How can a small helical protein hold on to a surface crowded with negative charge? This site on TRAF-interacting protein with FHA domain-containing protein A, from Sorex, is rich in glutamate and aspartate, and much of it is loop. Its carboxylates and backbone groups interact well with water, so a binder must compensate for the water it displaces.

Target sequence: MSYFEEADTEETVTCLQMTLYHPSQQQNEIFQSIKFYNREKLPSSEVVRFGRNSSICRYTFQDRQVSRVQFSLQLFKKFDSSVLSFEIKNMSKKTSLLVDNKELGYLNKMDLPYRCMVRFGDYQFLLEKEDGESLEFFETQFILSPKSLSQENNWPAQKPVPEDGSYSSWCTQDSSPLEMDENEF

Starting design, a 68-residue minibinder with two helices: SYDAQIEVLLGIRRFLRARLLAIKARYKASRSPREREELEREFLRIQAIRRRVIAELKRVRELRRRAQ

Here is the predicted structure of the unmutated complex.
């Protein structure tokens, strides 16, 4: 008899769901390197960098207006907490990083709340954290929004992150603002 | 708060998982049929508790979602 099924000791990991929007997302390949709807498992010790430089950044954007390293996420465990928290740090000298209504200048940082809007330039990231029991790993999942996230009624989902894996695979380009193709070459 | 409840439950779940893993390791190393049988019973007891913690986590997460 199998006494120790694989699921008997399965460890859940914290998931950071990131819903992305950029007005040019349909016309340009700025998100070409992002695997949407994929859950990527990462060690909690990794400093996750976002930017243009694919040699340094885990997640890259093909957009000259994005700094080589735009911002970073680092996980930590607060004293008296049993779960991982995220710290966001602006790594760009060119642009401020907005976290909800708080502006972060170069190298400024803050702890992320469970749900927040992160913006720089024309980029919008809705970040939503669901805690897991692991302190060694976490997951990222990117979702593409067809509409701007800046207005209360523009968000495609206020539903829980699917723990059963049924989160809507929403990638429509019919209603998104048209991207301007500035660089035909 | 619901976030605090979730944190506590996840800590308990992690502890119970560590116990289950220790039992699995001892079971694999044991040559005693009696010891293996005892470990199997203990595993099932702890797993039942762990399943209740998982169910409570789902309940508290739903409550948090509705309160948002």

All structures and binding effects described here are computed predictions, and none has been measured. Each trial edits the incumbent, the best binder design so far.

## Trial 1

Q: What does L57->F do in the binder's second helix?

A: Predicted binding is improved. L57 has no steady contact with the target, whereas F57 rests against target D131. The larger ring probably reaches a surface that leucine cannot. Binder E7 also gains contacts with target S81 and S82, although some packing elsewhere is lost. The edit is kept.

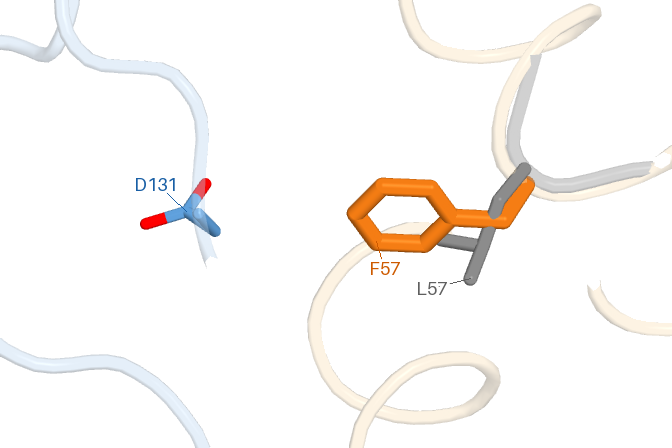
L57->F near target D131, with the old binder laid onto the new pose, the old side chain gray, the new one orange and target residues blue. In every panel, a dashed line is a polar contact in that particular model; some don't hold up in repeat predictions, and the text doesn't count them.

## Trial 2

Q: How does R13->M, in the first helix, fare?

A: It gives a predicted gain and is carried forward. R13 forms a salt bridge with target E133 and lies against it, while M13 keeps only the packing. Binder I6 also comes into contact with target D131. This particular salt bridge may barely repay the cost of stripping water from its charges.

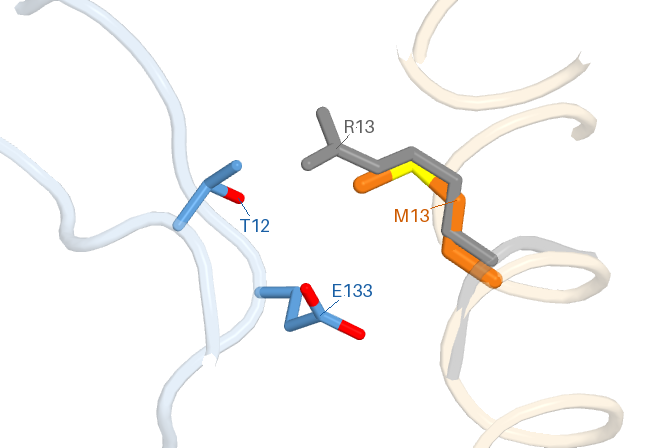
R13->M beside target T12 and E133.

## Trial 3

Q: What follows from K24->I, L39->K, L44->M and Q68->D together?

A: The design is more likely to bind, by the model. In the first helix, K24 touches target F4, whereas I24 lies against E5 and E6. Binder positions 39 and 44, in the second helix, have little target contact before or after. At the binder's end, Q68 packs against target R115, while D68 only grazes Y114 and R115. No edit can be credited individually, and all four enter the incumbent.

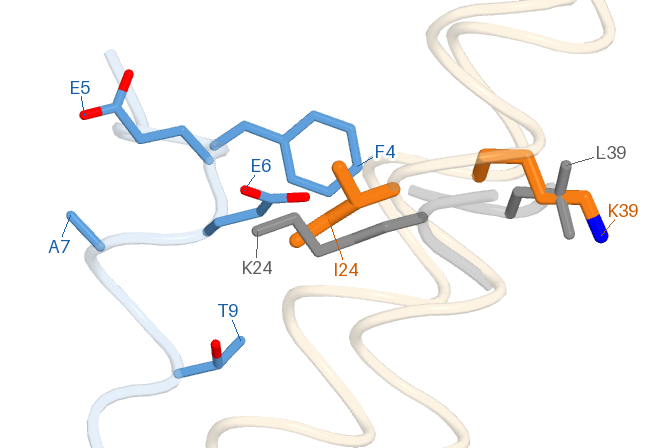
K24->I and L39->K with target F4, E5, E6, A7 and T9.

## Trial 4

Q: What happens with R50->N in the second helix?

A: Predicted binding is essentially unchanged. R50 hydrogen-bonds to the backbone of target D8, T9 and E10, while the shorter asparagine scarcely reaches E10. Binder R17 gains a salt bridge to target E6, which may help offset the lost bonds. The incumbent retains R50.

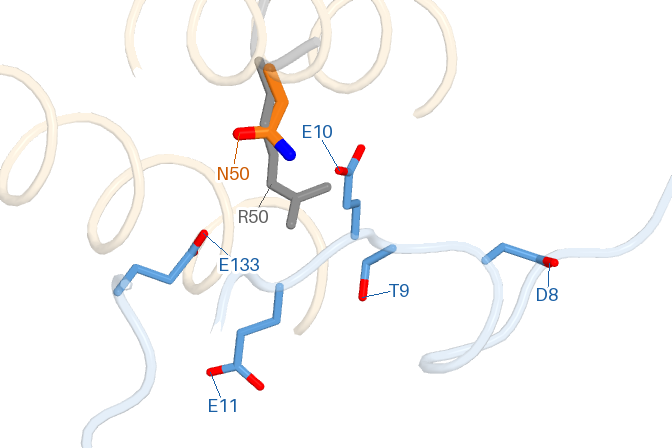
R50->N with target D8, T9, E10, E11 and E133.

## Trial 5

Q: How does the design respond to I6->Y, R14->D, Y27->L and F43->L?

A: Predicted binding is greatly reduced, and the edits are dropped. In the incumbent, I6 touches target D131, R14 bonds to the backbone of target S82 and E133, and Y27 and F43 meet target F4. The variant cannot be placed reliably, so its contacts are unknown. Aspartate near E133 could cause repulsion, and the leucines may cover F4 poorly, but these effects cannot be separated.

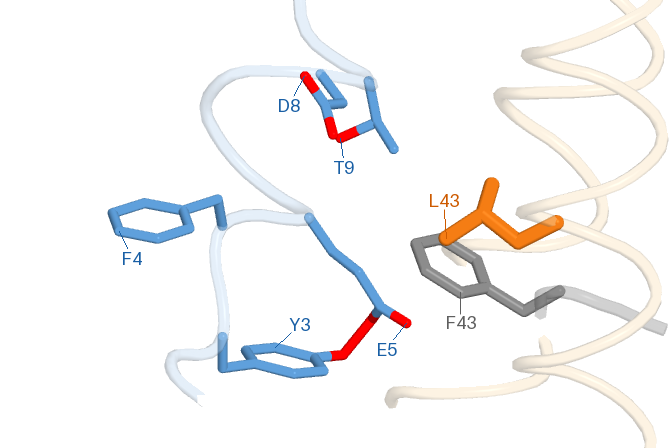
F43->L with target Y3, F4, E5, D8 and T9.

## Trial 6

Q: What is the effect of R61->Q, late in the second helix?

A: The edit is predicted to impair binding. Like arginine, glutamine packs against target E130 and D131 and hydrogen-bonds to the D131 backbone. Being neutral, however, it cannot keep the salt bridge to E130, which suggests that charge matters here. R61 stays.

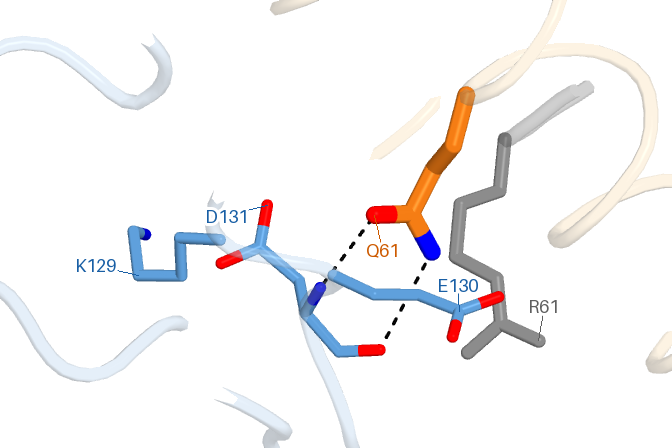
R61->Q beside target K129, E130 and D131.

## Trial 7

Q: What comes of combining E7->N, R14->F, L20->Y and D68->W?

A: The result is a large predicted loss. N7 keeps only part of E7's network with target S81 and S82. F14 still lies against target E133 and L135, but its ring cannot donate arginine's hydrogen bonds to the backbone. Y20 adds a bond to the backbone of target T9, and W68 settles against target R115. The lost polar contacts plausibly outweigh these additions, and the incumbent stands.

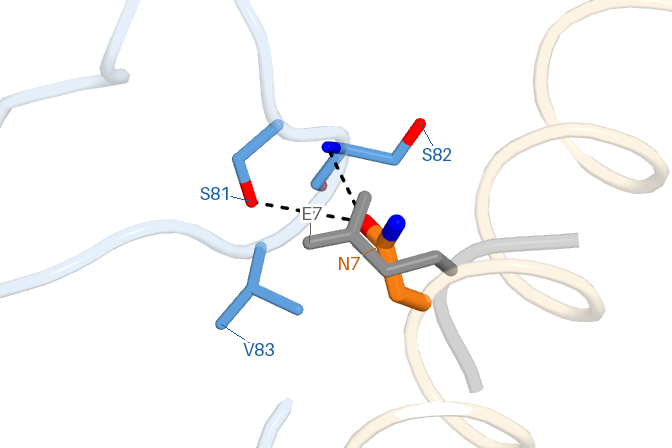
E7->N beside target S81, S82 and V83.

## Trial 8

Q: Where do I24->K, R50->S, I54->N and R64->I lead?

A: By the model, this variant is less likely to bind. K24 trades packing against target E5 and E6 for contact with F4 and a salt bridge to D8. S50 loses arginine's backbone bonds, I64 only brushes target Y114 where R64 packs, and position 54 remains at the fringe of target T12. The cause is not isolated, but a new salt bridge clearly guarantees no predicted gain. None of the edits is kept.

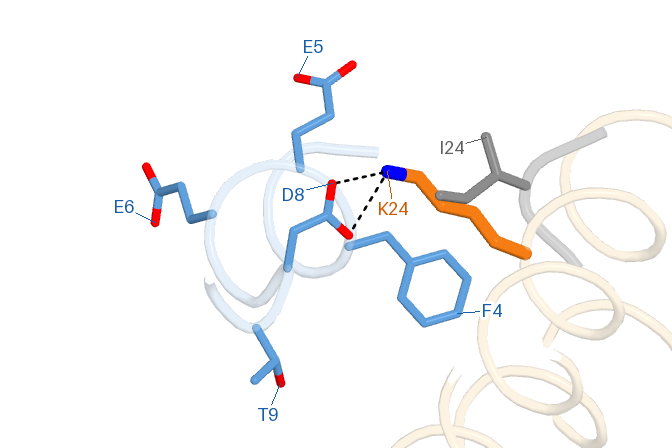
I24->K with target F4, E5, E6, D8 and T9.

## Trial 9

Q: What does M44->L, restoring the starting residue, do?

A: Predicted binding stays about the same. Neither side chain makes steady target contact from this second-helix position, which suggests that L44->M contributes little to the gain in trial 3. The incumbent keeps M44.

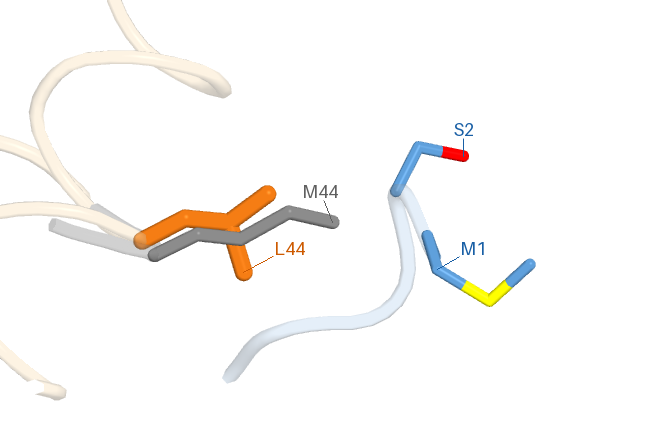
M44->L with target M1 and S2.

## Trial 10

Q: How do R14->K, Y27->W, E40->Y and F43->I fare as a set?

A: They are predicted to impair binding severely and are discarded. K14 keeps the charge and the bond to the backbone of target S82, but loses the E133 backbone bond and the L135 contact. W27 meets target Y3 in place of F4, I43 still touches F4, and position 40 stays marginal. Lysine's smaller head group and the altered fit around F4 could both contribute.

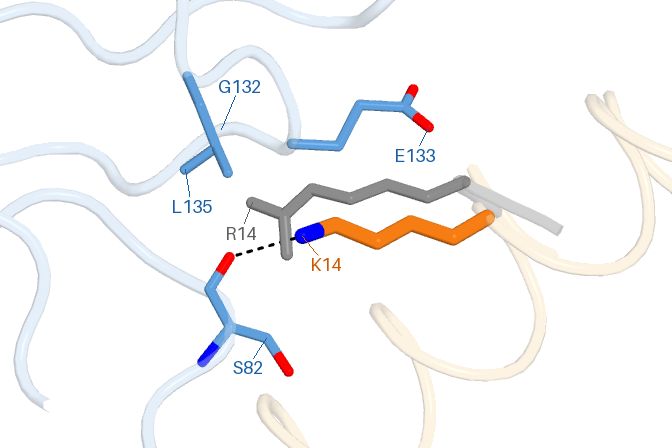
R14->K with target S82, G132, E133 and L135.

## Trial 11

Q: What happens when R61->Y puts a ring in the second helix?

A: Predicted binding is sharply reduced, so R61 remains. Tyrosine packs against target K129, E130 and D131 and hydrogen-bonds to D131, but like glutamine it lacks the E130 salt bridge. Binder E7 also loses its hold on target S81. The bulky ring may disturb the surrounding fit, which could explain a larger loss than with glutamine.

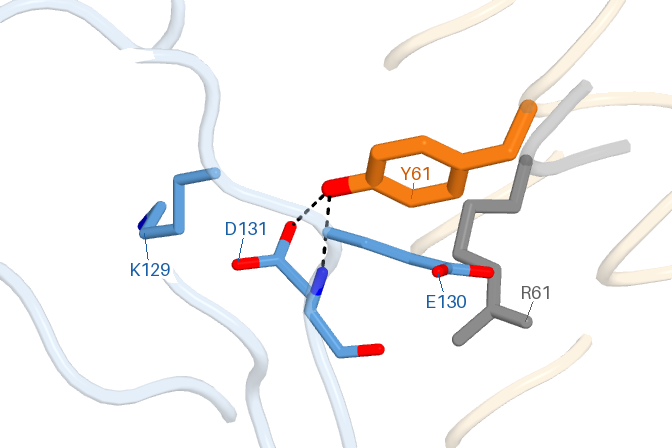
R61->Y beside target K129, E130 and D131.

## Trial 12

Q: What is the joint effect of R14->I, L21->K, I23->L and Q47->R?

A: They bring a predicted loss. I14 touches target E133 but cannot make arginine's side-chain hydrogen bonds. R47 exchanges a bond to the backbone of target D8 for a salt bridge with its side chain. Position 21 still meets target T9, and position 23 has no steady contact either way. The edit at 14 is a plausible but unproven cause. The incumbent is retained.

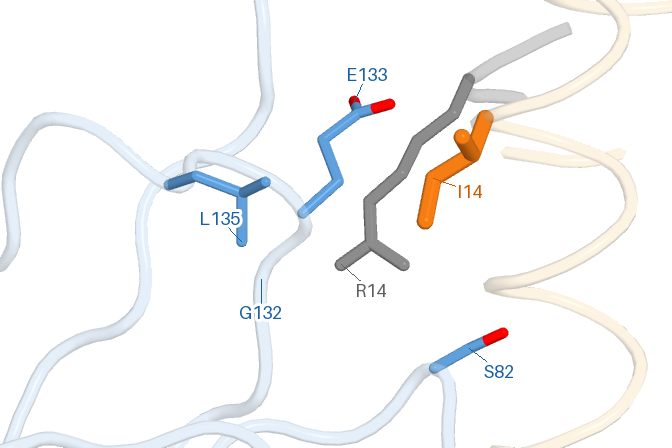
R14->I with target S82, G132, E133 and L135.

## Trial 13

Q: What do I6->M, I24->T, Y27->L and R64->L do together?

A: The design is far less likely to bind, by the model, and is set aside. In the incumbent, I6 meets target D131, I24 meets E5 and E6, Y27 meets F4, and R64 meets Y114. No dependable arrangement emerges for the variant, so new contacts cannot explain the result. Y27->L also occurs in trial 5, which makes it a suspect without isolating it.

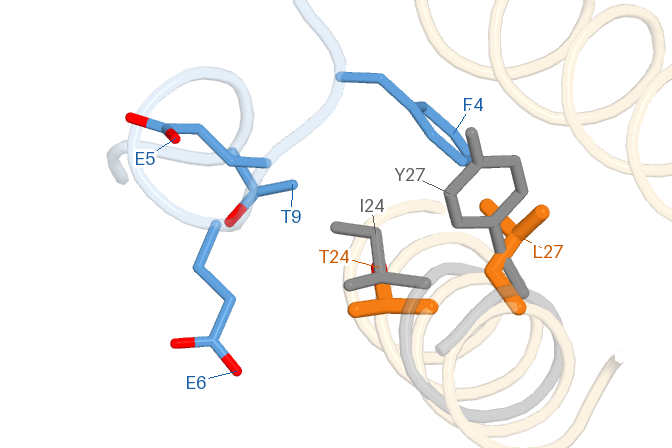
I24->T and Y27->L near target F4, E5, E6 and T9, with the variant laid onto the earlier design's pose.

## Trial 14

Q: How does R17->K in the first helix compare with the incumbent?

A: There is no appreciable predicted gain or loss. Lysine preserves both the salt bridge to target E11 and the hydrogen bond to the T9 backbone. Either long, positive side chain seems able to do this job. R17 is left in place.

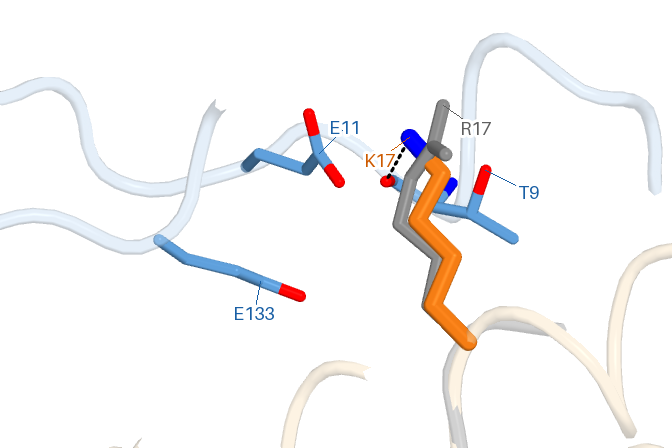
R17->K with target T9, E11 and E133.

## Trial 15

Q: What results from L21->F in the first helix?

A: Predicted binding is effectively unchanged. Leucine and phenylalanine both rest against target T9, so the ring appears to be tolerated without adding anything useful. The incumbent keeps L21.

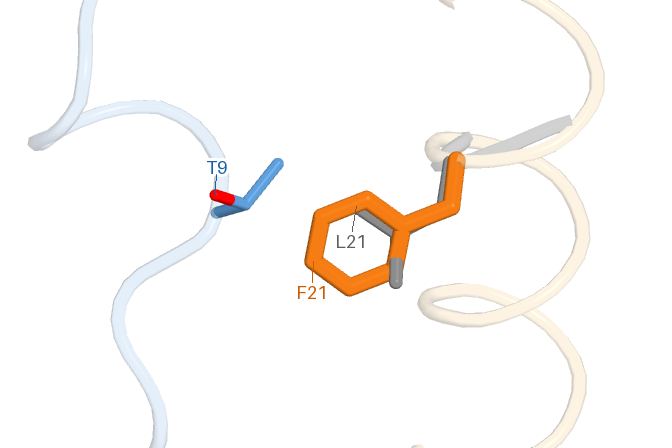
L21->F beside target T9, with the old binder laid onto the new pose.

## The resulting design

The best design overall is the one from trial 3, carrying R13->M, K24->I, L39->K, L44->M, L57->F and Q68->D. Its predicted binding is greatly improved over the start, and its interface is modelled with confidence.

Final sequence: SYDAQIEVLLGIMRFLRARLLAIIARYKASRSPREREEKEREFMRIQAIRRRVIAEFKRVRELRRRAD

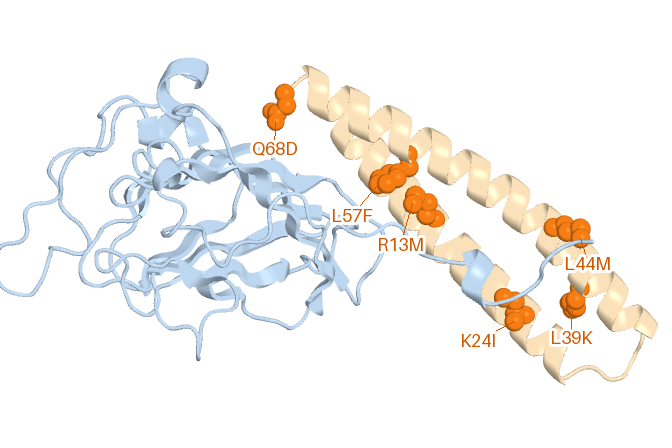
The final complex, with the target pale blue, the binder pale orange and side chains that differ from the start as orange spheres.

## What this target wants

The predictions favor positive charge at particular places on the binder. The clearest case is R61, paired with target E130, where both neutral replacements reduce predicted binding. Position 17, facing target E11, accepts arginine or lysine. They also favor keeping binder E7 and R14, which hydrogen-bond to the target loops around S82 and, for R14, E133, although that evidence comes only from combined edits.

Elsewhere the predictions favor nonpolar packing, even against acidic residues: binder F57 on target D131 and binder M13 on target E133 each give a gain alone. Grouped edits lend weaker support to binder I24 beside target E5 and E6, and to the aromatic Y27 and F43 around target F4. Binder positions 21, 44 and 50 tolerate the single replacements tried.

The predictions argue against neutralizing R61, replacing R14 or disturbing the rings around target F4. They also argue against assuming that every salt bridge to this acidic surface helps, since the value of a charge appears to depend on where it sits.